Side-chain swaps in a nanobody aimed at ubiquitin-related modifier 1

The target is ubiquitin-related modifier 1 from Acipenser, and the binder is a nanobody.

Target sequence: MGMTSCEETEEEPRFCEEAPGYRAKMAAPIDLHLEFGGGAELLFGGVKDHHVKLPSQSEPWNVKQLLAWIKTNLLRERPELFIQGDTVRPGILVLINDADWELMGELDYMLEDQDNVVFISTLHGG

Starting binder sequence: EVQLLESGGGLVQPGGSLRLSCAASGRTSDNFAMGWFRQAPGKGREFVATILTNYVVTYYGDSVKGRFTISRDNSKNTAYLQMNSLRAEDTAVYYCAAAEISGGYGVTEEEYDYWGQGTQVTVSS

A model of the two together, with the target as the first chain:
């Protein structure tokens, strides 16, 4: 019957893929404040406060990716004292915006611009 | 080599703002860190701020964090120090410094190879 090609094409052109947010293809860069304390700063040359702009990437940043980035870009000494596997070494407390990261989703927490992430070693003083 | 030209110093009232500039010329690379140090009369040189390779990491001295912001313009090879909420204790000669830093954080003066001649900042009522 004569409507082999329905006119659904004209009524719904707006939901075609030519309307994807092409200028939002990458997640925006995010600025973070990283703070190390309780002796953890010794692994970072004694520098407690690090202001970091994470580069844009196709997926949003989460804490697992942040830890990998820290290991590669900031950590200069004894990585085994800070990172074990894909997570922080036992005895490192992690706070995200003053909340224990266990309440925020830990490694899966999606970082937001201007987040404050604190790493505190509970080991004896250094 | 690398030459650093500072500008923007001057006299300002407490609570005011200044913006220092440091233009780098010569052979530089994207791996150069640029930083600011200051020296008040009778005191040693104090770390103020640094912006590391690729402009993705910055550090600030405790006495200026929250008030000062370092940035860099890639097209002009120029670092800027925006100083807000100035206080009398910020009075000093401010020095721009630069180096290719490997394995460090750019927070000590020993890490820097090139230095400007300094620009005076005076905060007085």

Every structure and every binding outcome described here is computed; none has been measured.

The first mutant carries Tyr105His, with binder residues numbered sequentially along the chain. Tyr105 sits in CDR3, where its side chain packs against the target's Phe44, Gly45, Val47, His50 and Arg76 and hydrogen-bonds to the backbone of Leu74. Annotation for Tyr105His: probably a far worse binder, so the starting design remains the parent. The mutant has no dependable modelled placement on the target, and its new contacts cannot be read. Histidine is also aromatic, but it is smaller and more polar than tyrosine, and it probably fills this largely nonpolar site less well.

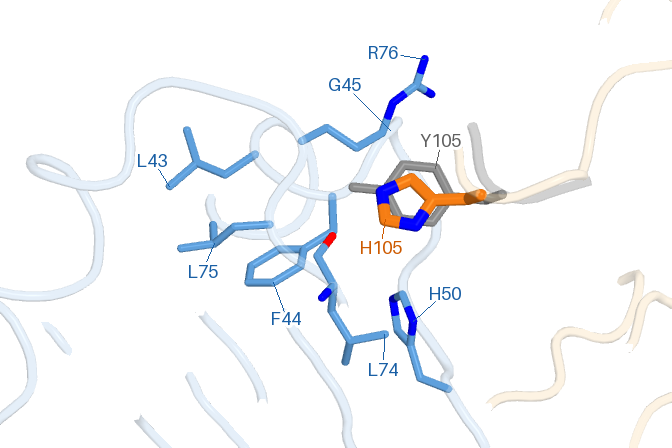
Close-up of Tyr105His, with the old side chain in gray, the new one in orange and the target's Leu43, Phe44, Gly45, His50, Leu74, Leu75 and Arg76 in blue. The close-ups each come from a single predicted structure, whose polar contacts are dashed; a bond that most other predictions lack is treated as absent in the text.

The next mutant combines Val56Asp in CDR2 with Gly103Ala in CDR3. Val56 pairs backbone to backbone with the target's Lys53 through a hydrogen bond, while Gly103 makes only slight contact with the target's Arg76. If the binder takes on Val56Asp/Gly103Ala, its engagement with the target will likely be impaired, and the parent is kept. No reliable pose is available for comparison. A charged side chain may suit position 56 less well than nonpolar valine, but the two swaps came together and their effects cannot be separated.

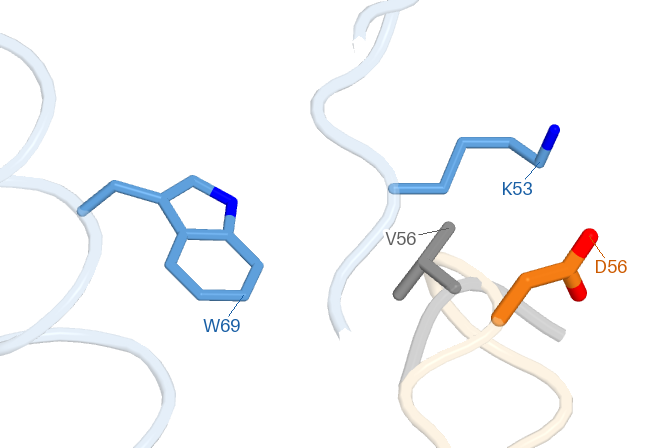
Close-up of Val56Asp, with the target's Lys53 and Trp69 drawn.

Val56Ala/Val57Pro changes two neighbours in CDR2. In the parent, Val56 makes the backbone hydrogen bond with the target's Lys53, and the side chain of Val57 packs against the target's Val52, Trp69 and Leu74. Here is what Val56Ala/Val57Pro does to this binder: it lowers predicted affinity sharply, and the parent stands. The mutant's position on the target is too uncertain to list contacts. Proline is rigid and may disturb the backbone pairing in this stretch, although the pair does not show how much of the loss belongs to either swap.

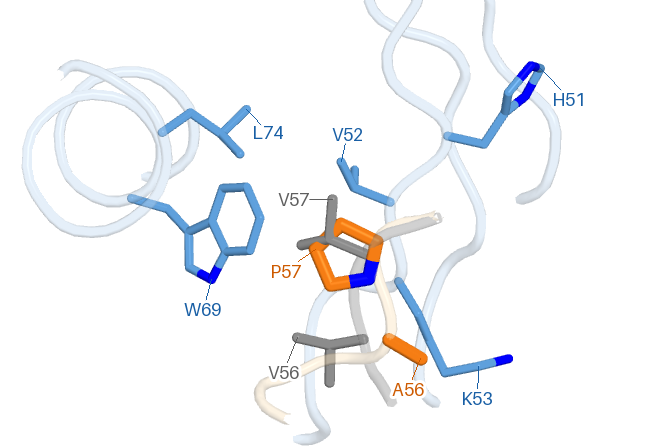
Close-up of Val57Pro and Val56Ala, with the target's His51, Val52, Lys53, Trp69 and Leu74 drawn.

Leu52Ile/Tyr55Gly also falls in CDR2. Neither Leu52 nor Tyr55 holds a steady contact with the target in the parent. Regarding the target, the Leu52Ile/Tyr55Gly mutant is predicted to be a better binder than the parent, and it becomes the new parent. Ile52 and Gly55 likewise make no steady contact, so the contacts do not explain the gain, and nothing here assigns it to one swap or the other.

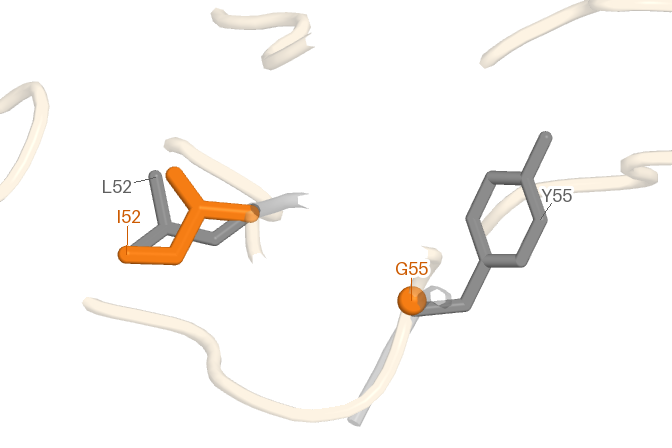
Close-up of Leu52Ile and Tyr55Gly, with no target residue close enough to be drawn.

Gly103Pro/Tyr105Gly changes two CDR3 positions in the new parent. Gly103 lies at the edge of the contact with the target's Arg76. Tyr105 still packs against Phe44, Gly45, Val47, His50 and Arg76 and hydrogen-bonds to the backbone of Leu74. Annotation for Gly103Pro/Tyr105Gly: probably a much worse binder, and the parent is retained. The modelled complex is not trustworthy enough to show what replaces the old contacts. Glycine has no side chain with which to restore tyrosine's packing or its hydrogen bond, which is a likely part of the loss; the share due to Pro103 is unknown.

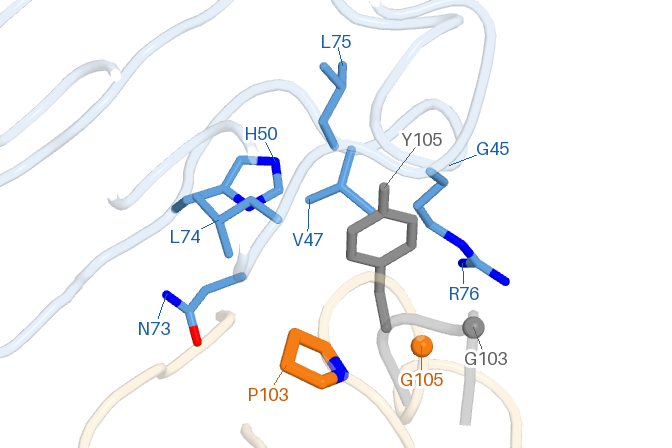
Close-up of Tyr105Gly and Gly103Pro, with the target's Gly45, Val47, His50, Asn73, Leu74, Leu75 and Arg76 drawn.

Val56Leu/Tyr59Leu puts leucine at two CDR2 positions. Val56 keeps its backbone hydrogen bond with the target's Lys53 and also packs against Trp69. Tyr59 packs against the target's Val47, Asp49 and His50 and hydrogen-bonds to His50. If the binder takes on Val56Leu/Tyr59Leu, its engagement with the target will likely be severely impaired, so the parent does not change. No settled pose emerges for the mutant. Leucine at 59 lacks both the aromatic ring and the hydroxyl of tyrosine, which may matter beside His50, but the larger side chain at 56 could contribute as well.

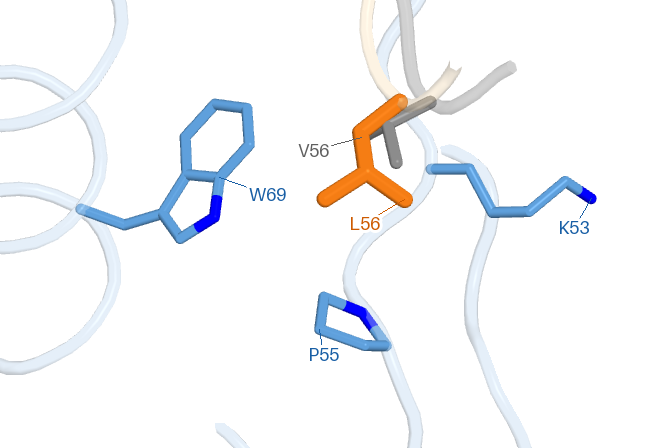
Close-up of Val56Leu, with the target's Lys53, Pro55 and Trp69 drawn.

Tyr105Phe removes a single hydroxyl group and leaves the aromatic ring in place. The parent's Tyr105 packs against the target's Phe44, Gly45, Val47, His50 and Arg76, and its side chain hydrogen-bonds to the backbone of Leu74. Here is what Tyr105Phe does to this binder: it lowers predicted affinity, and the parent stays in place. Phe105 still packs against all five of those residues, and against Leu74 too, but the hydrogen bond is gone. The likely reason is the lost hydroxyl, since the packing survives.

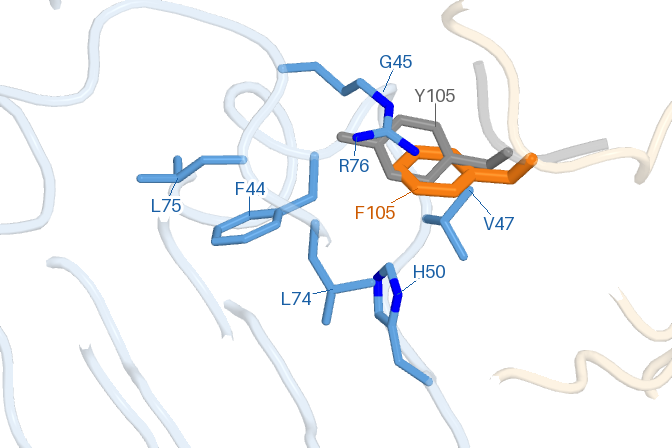
Close-up of Tyr105Phe, with the target's Phe44, Gly45, Val47, His50, Leu74, Leu75 and Arg76 drawn.

Gly104Arg/Tyr105Ile alters adjacent CDR3 residues. Gly104 makes a marginal contact with the target's Arg76, while Tyr105 provides the packing around Phe44, Gly45, Val47, His50 and Arg76 and the hydrogen bond to the backbone of Leu74. Regarding the target, the Gly104Arg/Tyr105Ile mutant is predicted to be a far worse binder than the parent, which is kept. Its contacts cannot be assigned with confidence. Isoleucine is nonpolar but has neither a ring nor a hydroxyl, and Arg104 would bring a positive charge near the target's own Arg76; either could hurt, and the pair does not distinguish them.

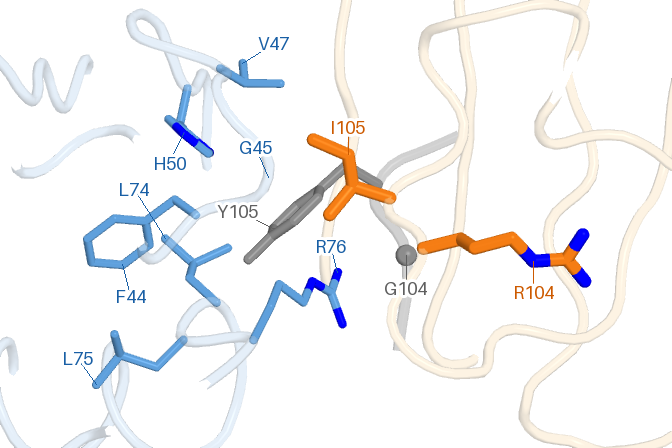
Close-up of Tyr105Ile and Gly104Arg, with the target's Phe44, Gly45, Val47, His50, Leu74, Leu75 and Arg76 drawn.

Tyr105Gly is then made alone, with Gly103 left as it is. The residue being replaced has the same packing against Phe44, Gly45, Val47, His50 and Arg76 and the same hydrogen bond to the backbone of Leu74. Annotation for Tyr105Gly: probably a far worse binder, and the parent remains. The predicted pose is again too unsure to yield contacts. This mutant isolates the swap: removing the tyrosine side chain is enough for a large predicted loss, even without proline at 103.

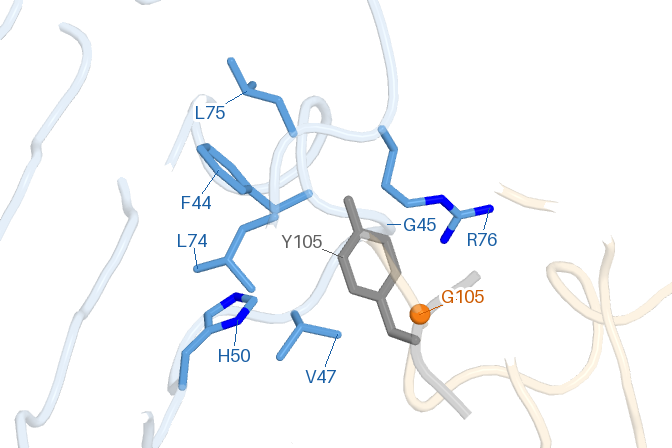
Close-up of Tyr105Gly, with the target's Phe44, Gly45, Val47, His50, Leu74, Leu75 and Arg76 drawn.

Gly104Tyr/Tyr105Ile places a tyrosine one position earlier in CDR3 and an isoleucine at 105. Gly104 touches the target's Arg76 only lightly, and Tyr105 holds its five packing partners and the hydrogen bond to the backbone of Leu74. If the binder takes on Gly104Tyr/Tyr105Ile, its engagement with the target will likely be strongly impaired, and the parent is unchanged. Where the mutant would sit is not reliably predicted. A plausible reading is that an aromatic residue at 104 does not stand in for one at 105, though the effect of Tyr104 itself is not isolated.

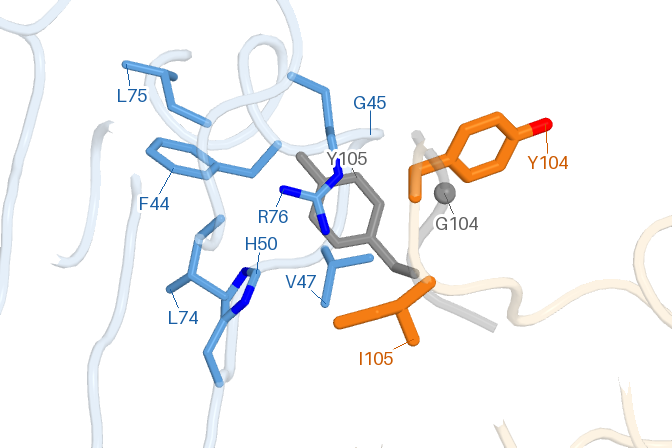
Close-up of Tyr105Ile and Gly104Tyr, with the mutant laid onto the earlier design's pose and the target's Phe44, Gly45, Val47, His50, Leu74, Leu75 and Arg76 drawn.

Gly103Arg introduces a long, positively charged side chain in CDR3. Gly103 has only a glancing contact with the target's Arg76. Here is what Gly103Arg does to this binder: it keeps predicted affinity about the same, and the parent is not replaced. Arg103 also makes only a glancing contact with Arg76. Since the new side chain gains no firm partner, a small effect is understandable, even with two like charges in the same area.

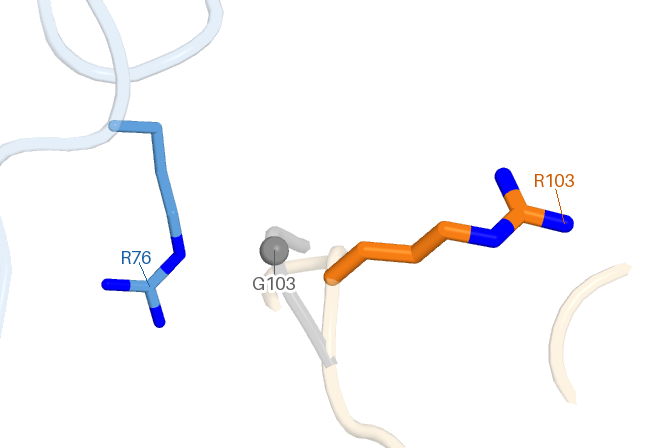
Close-up of Gly103Arg, with the target's Arg76 drawn.

Thr58Glu exchanges a small polar residue in CDR2 for a negatively charged one. Thr58 is joined to the target's His51 by a backbone-to-backbone hydrogen bond. Regarding the target, the Thr58Glu mutant is predicted to be a better binder than the parent, and it takes over as parent. Glu58 keeps the same backbone hydrogen bond with His51, and its side chain shows no new contact. The contacts therefore leave the improvement unexplained.

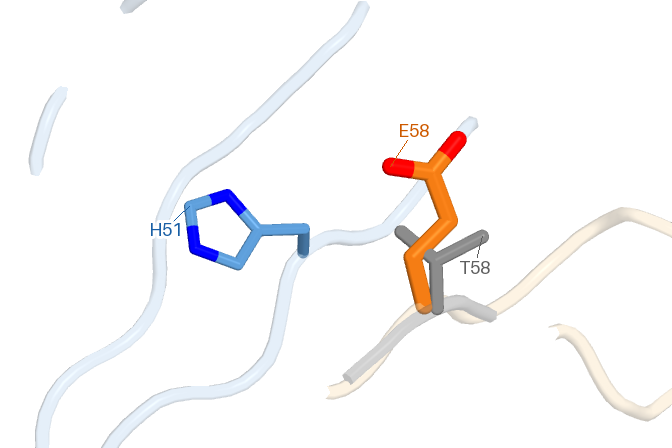
Close-up of Thr58Glu, with the target's His51 drawn.

Val57Met/Gly103Ser pairs a CDR2 swap with one in CDR3. In this parent, Val57 packs against the target's Val52 and Leu74, and Gly103 lightly touches Arg76. Annotation for Val57Met/Gly103Ser: probably a neutral change, and the parent is carried on. Met57 packs against the same two residues, Ser103 gains a backbone hydrogen bond to Arg76, and the binder's Tyr105 loses its packing against the target's Gly45. Methionine is nonpolar like valine, which probably helps it keep the contacts at 57; the gain and loss elsewhere may roughly cancel.

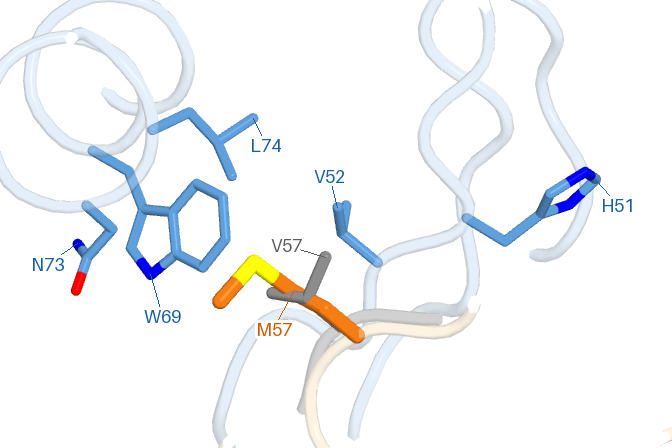
Close-up of Val57Met, with the target's His51, Val52, Trp69, Asn73 and Leu74 drawn.

Val56Ala/Gly103Asp trims one side chain in CDR2 and adds a negative charge in CDR3. Val56 has its backbone hydrogen bond with the target's Lys53 and packs against Trp69, while Gly103 sits at the fringe of Arg76. If the binder takes on Val56Ala/Gly103Asp, its engagement with the target will likely be enhanced, and this mutant becomes the parent. Ala56 keeps the backbone hydrogen bond but not the packing on Trp69, and Asp103 still meets Arg76 only lightly. Opposite charges at 103 and Arg76 could be favourable, but no salt bridge appears, and the gain cannot be credited to either swap alone.

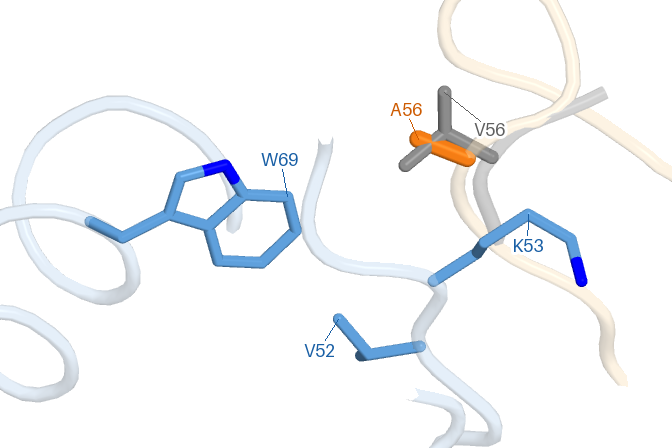
Close-up of Val56Ala, with the target's Val52, Lys53 and Trp69 drawn.

Gly55Leu/Asp103Pro alters two positions that have already been changed. Gly55 now lightly touches the target's Lys53, and Asp103 lightly touches Arg76. Here is what Gly55Leu/Asp103Pro does to this binder: it lowers predicted affinity sharply, and the parent holds. Leu55 packs against the target's Asn73, Pro103 still has only a slight contact with Arg76, and the binder's Val57 no longer packs against Leu74. Nonpolar leucine against polar Asn73 is probably a poor match, but the visible changes do not fully explain so large a drop or show which swap causes it.

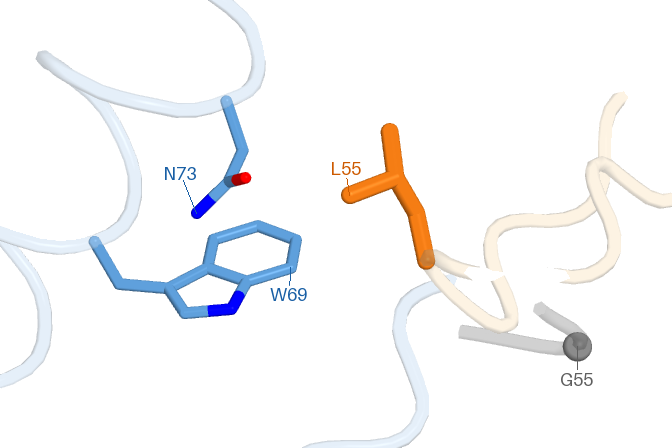
Close-up of Gly55Leu, with the old binder laid onto the new pose and the target's Trp69 and Asn73 drawn.

Val57Glu/Tyr105His changes one residue in each of the two loops. Val57 packs against the target's Leu74. Tyr105 packs against Phe44, Gly45, Val47, His50 and Arg76 and hydrogen-bonds to the backbone of Leu74. Regarding the target, the Val57Glu/Tyr105His mutant is predicted to be a far worse binder than the parent, which stays. The model does not settle on a usable pose. Tyr105His alone already gave a large predicted loss in the starting design, so it may account for much of this one; a charged glutamate facing Leu74 is also likely to be unfavourable, but its share is unknown.

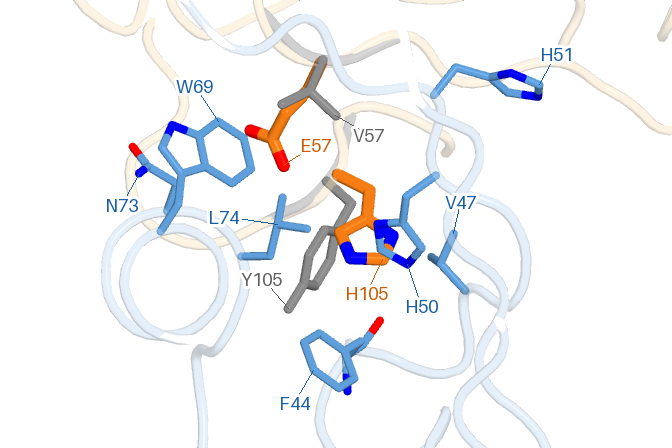
Close-up of Tyr105His and Val57Glu, with the mutant laid onto the earlier design's pose and the target's Phe44, Val47, His50, His51, Trp69, Asn73 and Leu74 drawn.

Glu58Thr restores the original threonine in CDR2 while leaving the parent's other swaps in place. Glu58 makes the backbone-to-backbone hydrogen bond with the target's His51. Annotation for Glu58Thr: probably a neutral change, and the parent is kept. Thr58 retains that hydrogen bond, the binder's Val57 gains packing against the target's Val52, and Gly104 gains a backbone hydrogen bond to Arg76. The benefit predicted for Glu58 earlier is thus not mirrored here, perhaps because the surrounding residues have changed; the contacts do not settle the matter.

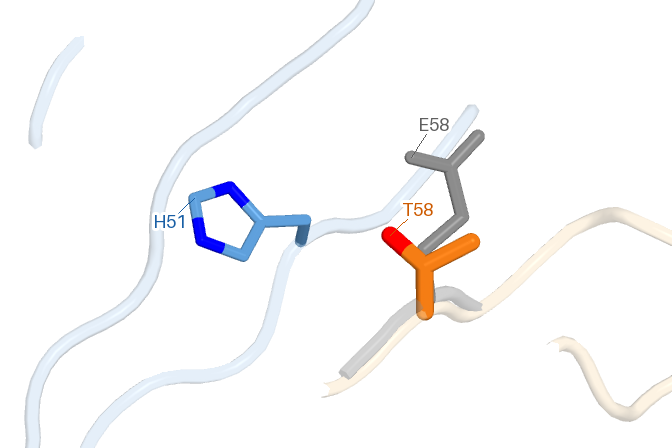
Close-up of Glu58Thr, with the target's His51 drawn.

The best design overall is therefore the Val56Ala/Gly103Asp mutant, which also carries Leu52Ile, Tyr55Gly and Thr58Glu from earlier parents. It is predicted to bind far better than the starting design, with moderate confidence in its modelled interface.

Final binder sequence: EVQLLESGGGLVQPGGSLRLSCAASGRTSDNFAMGWFRQAPGKGREFVATIITNGAVEYYGDSVKGRFTISRDNSKNTAYLQMNSLRAEDTAVYYCAAAEISDGYGVTEEEYDYWGQGTQVTVSS

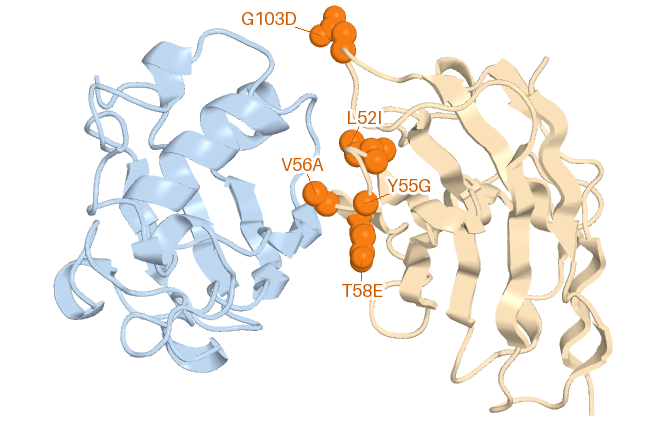
The whole final complex, with the target in pale blue, the binder in pale orange and the side chains that differ from the start shown as orange spheres.

For this target, the predictions favor keeping tyrosine at binder position 105 above all. It needs an aromatic ring to pack among the target's Phe44, Gly45, Val47, His50 and Arg76, and a hydroxyl to reach the backbone of Leu74. Phenylalanine keeps the ring and still loses ground, histidine and glycine each cost much more, and isoleucine appears only in pairs that fare badly.

In CDR2, backbone hydrogen bonds from positions 56 and 58 join the binder to the target's Lys53 and His51. Position 56 appears to accept a small nonpolar residue: alanine is part of an improved pair, whereas aspartate and leucine occur only in pairs that do worse. Position 57 favors a nonpolar side chain facing Leu74 and, in some models, Val52. Methionine is tolerated there alongside Ser103, while proline and glutamate are best avoided, with the caution that neither was tried alone. Position 58 can be threonine or glutamate; glutamate helped in one parent, but reverting it made little difference in a later one. Tyr59 is worth keeping for its packing on Val47, Asp49 and His50 and its hydrogen bond to His50, although its only replacement, leucine, came with another swap.

Glycine at 55, introduced together with Ile52, belongs to an improved pair, and leucine at 55 belongs to a much worse one. Position 103 is more forgiving: arginine alone is neutral, serine is neutral in a pair, and aspartate is part of an improved pair. Proline there is a risk, since both pairs containing it fall sharply, though Tyr105Gly alone could explain one of them. Bulk at 104 remains unresolved, because arginine and tyrosine were tried there only alongside the loss of Tyr105. Finally, the framework residues Lys65, which forms a salt bridge with the target's Asp49, and Tyr60, which packs against His51, were never varied; their contacts give reason to keep them, but their importance is untested.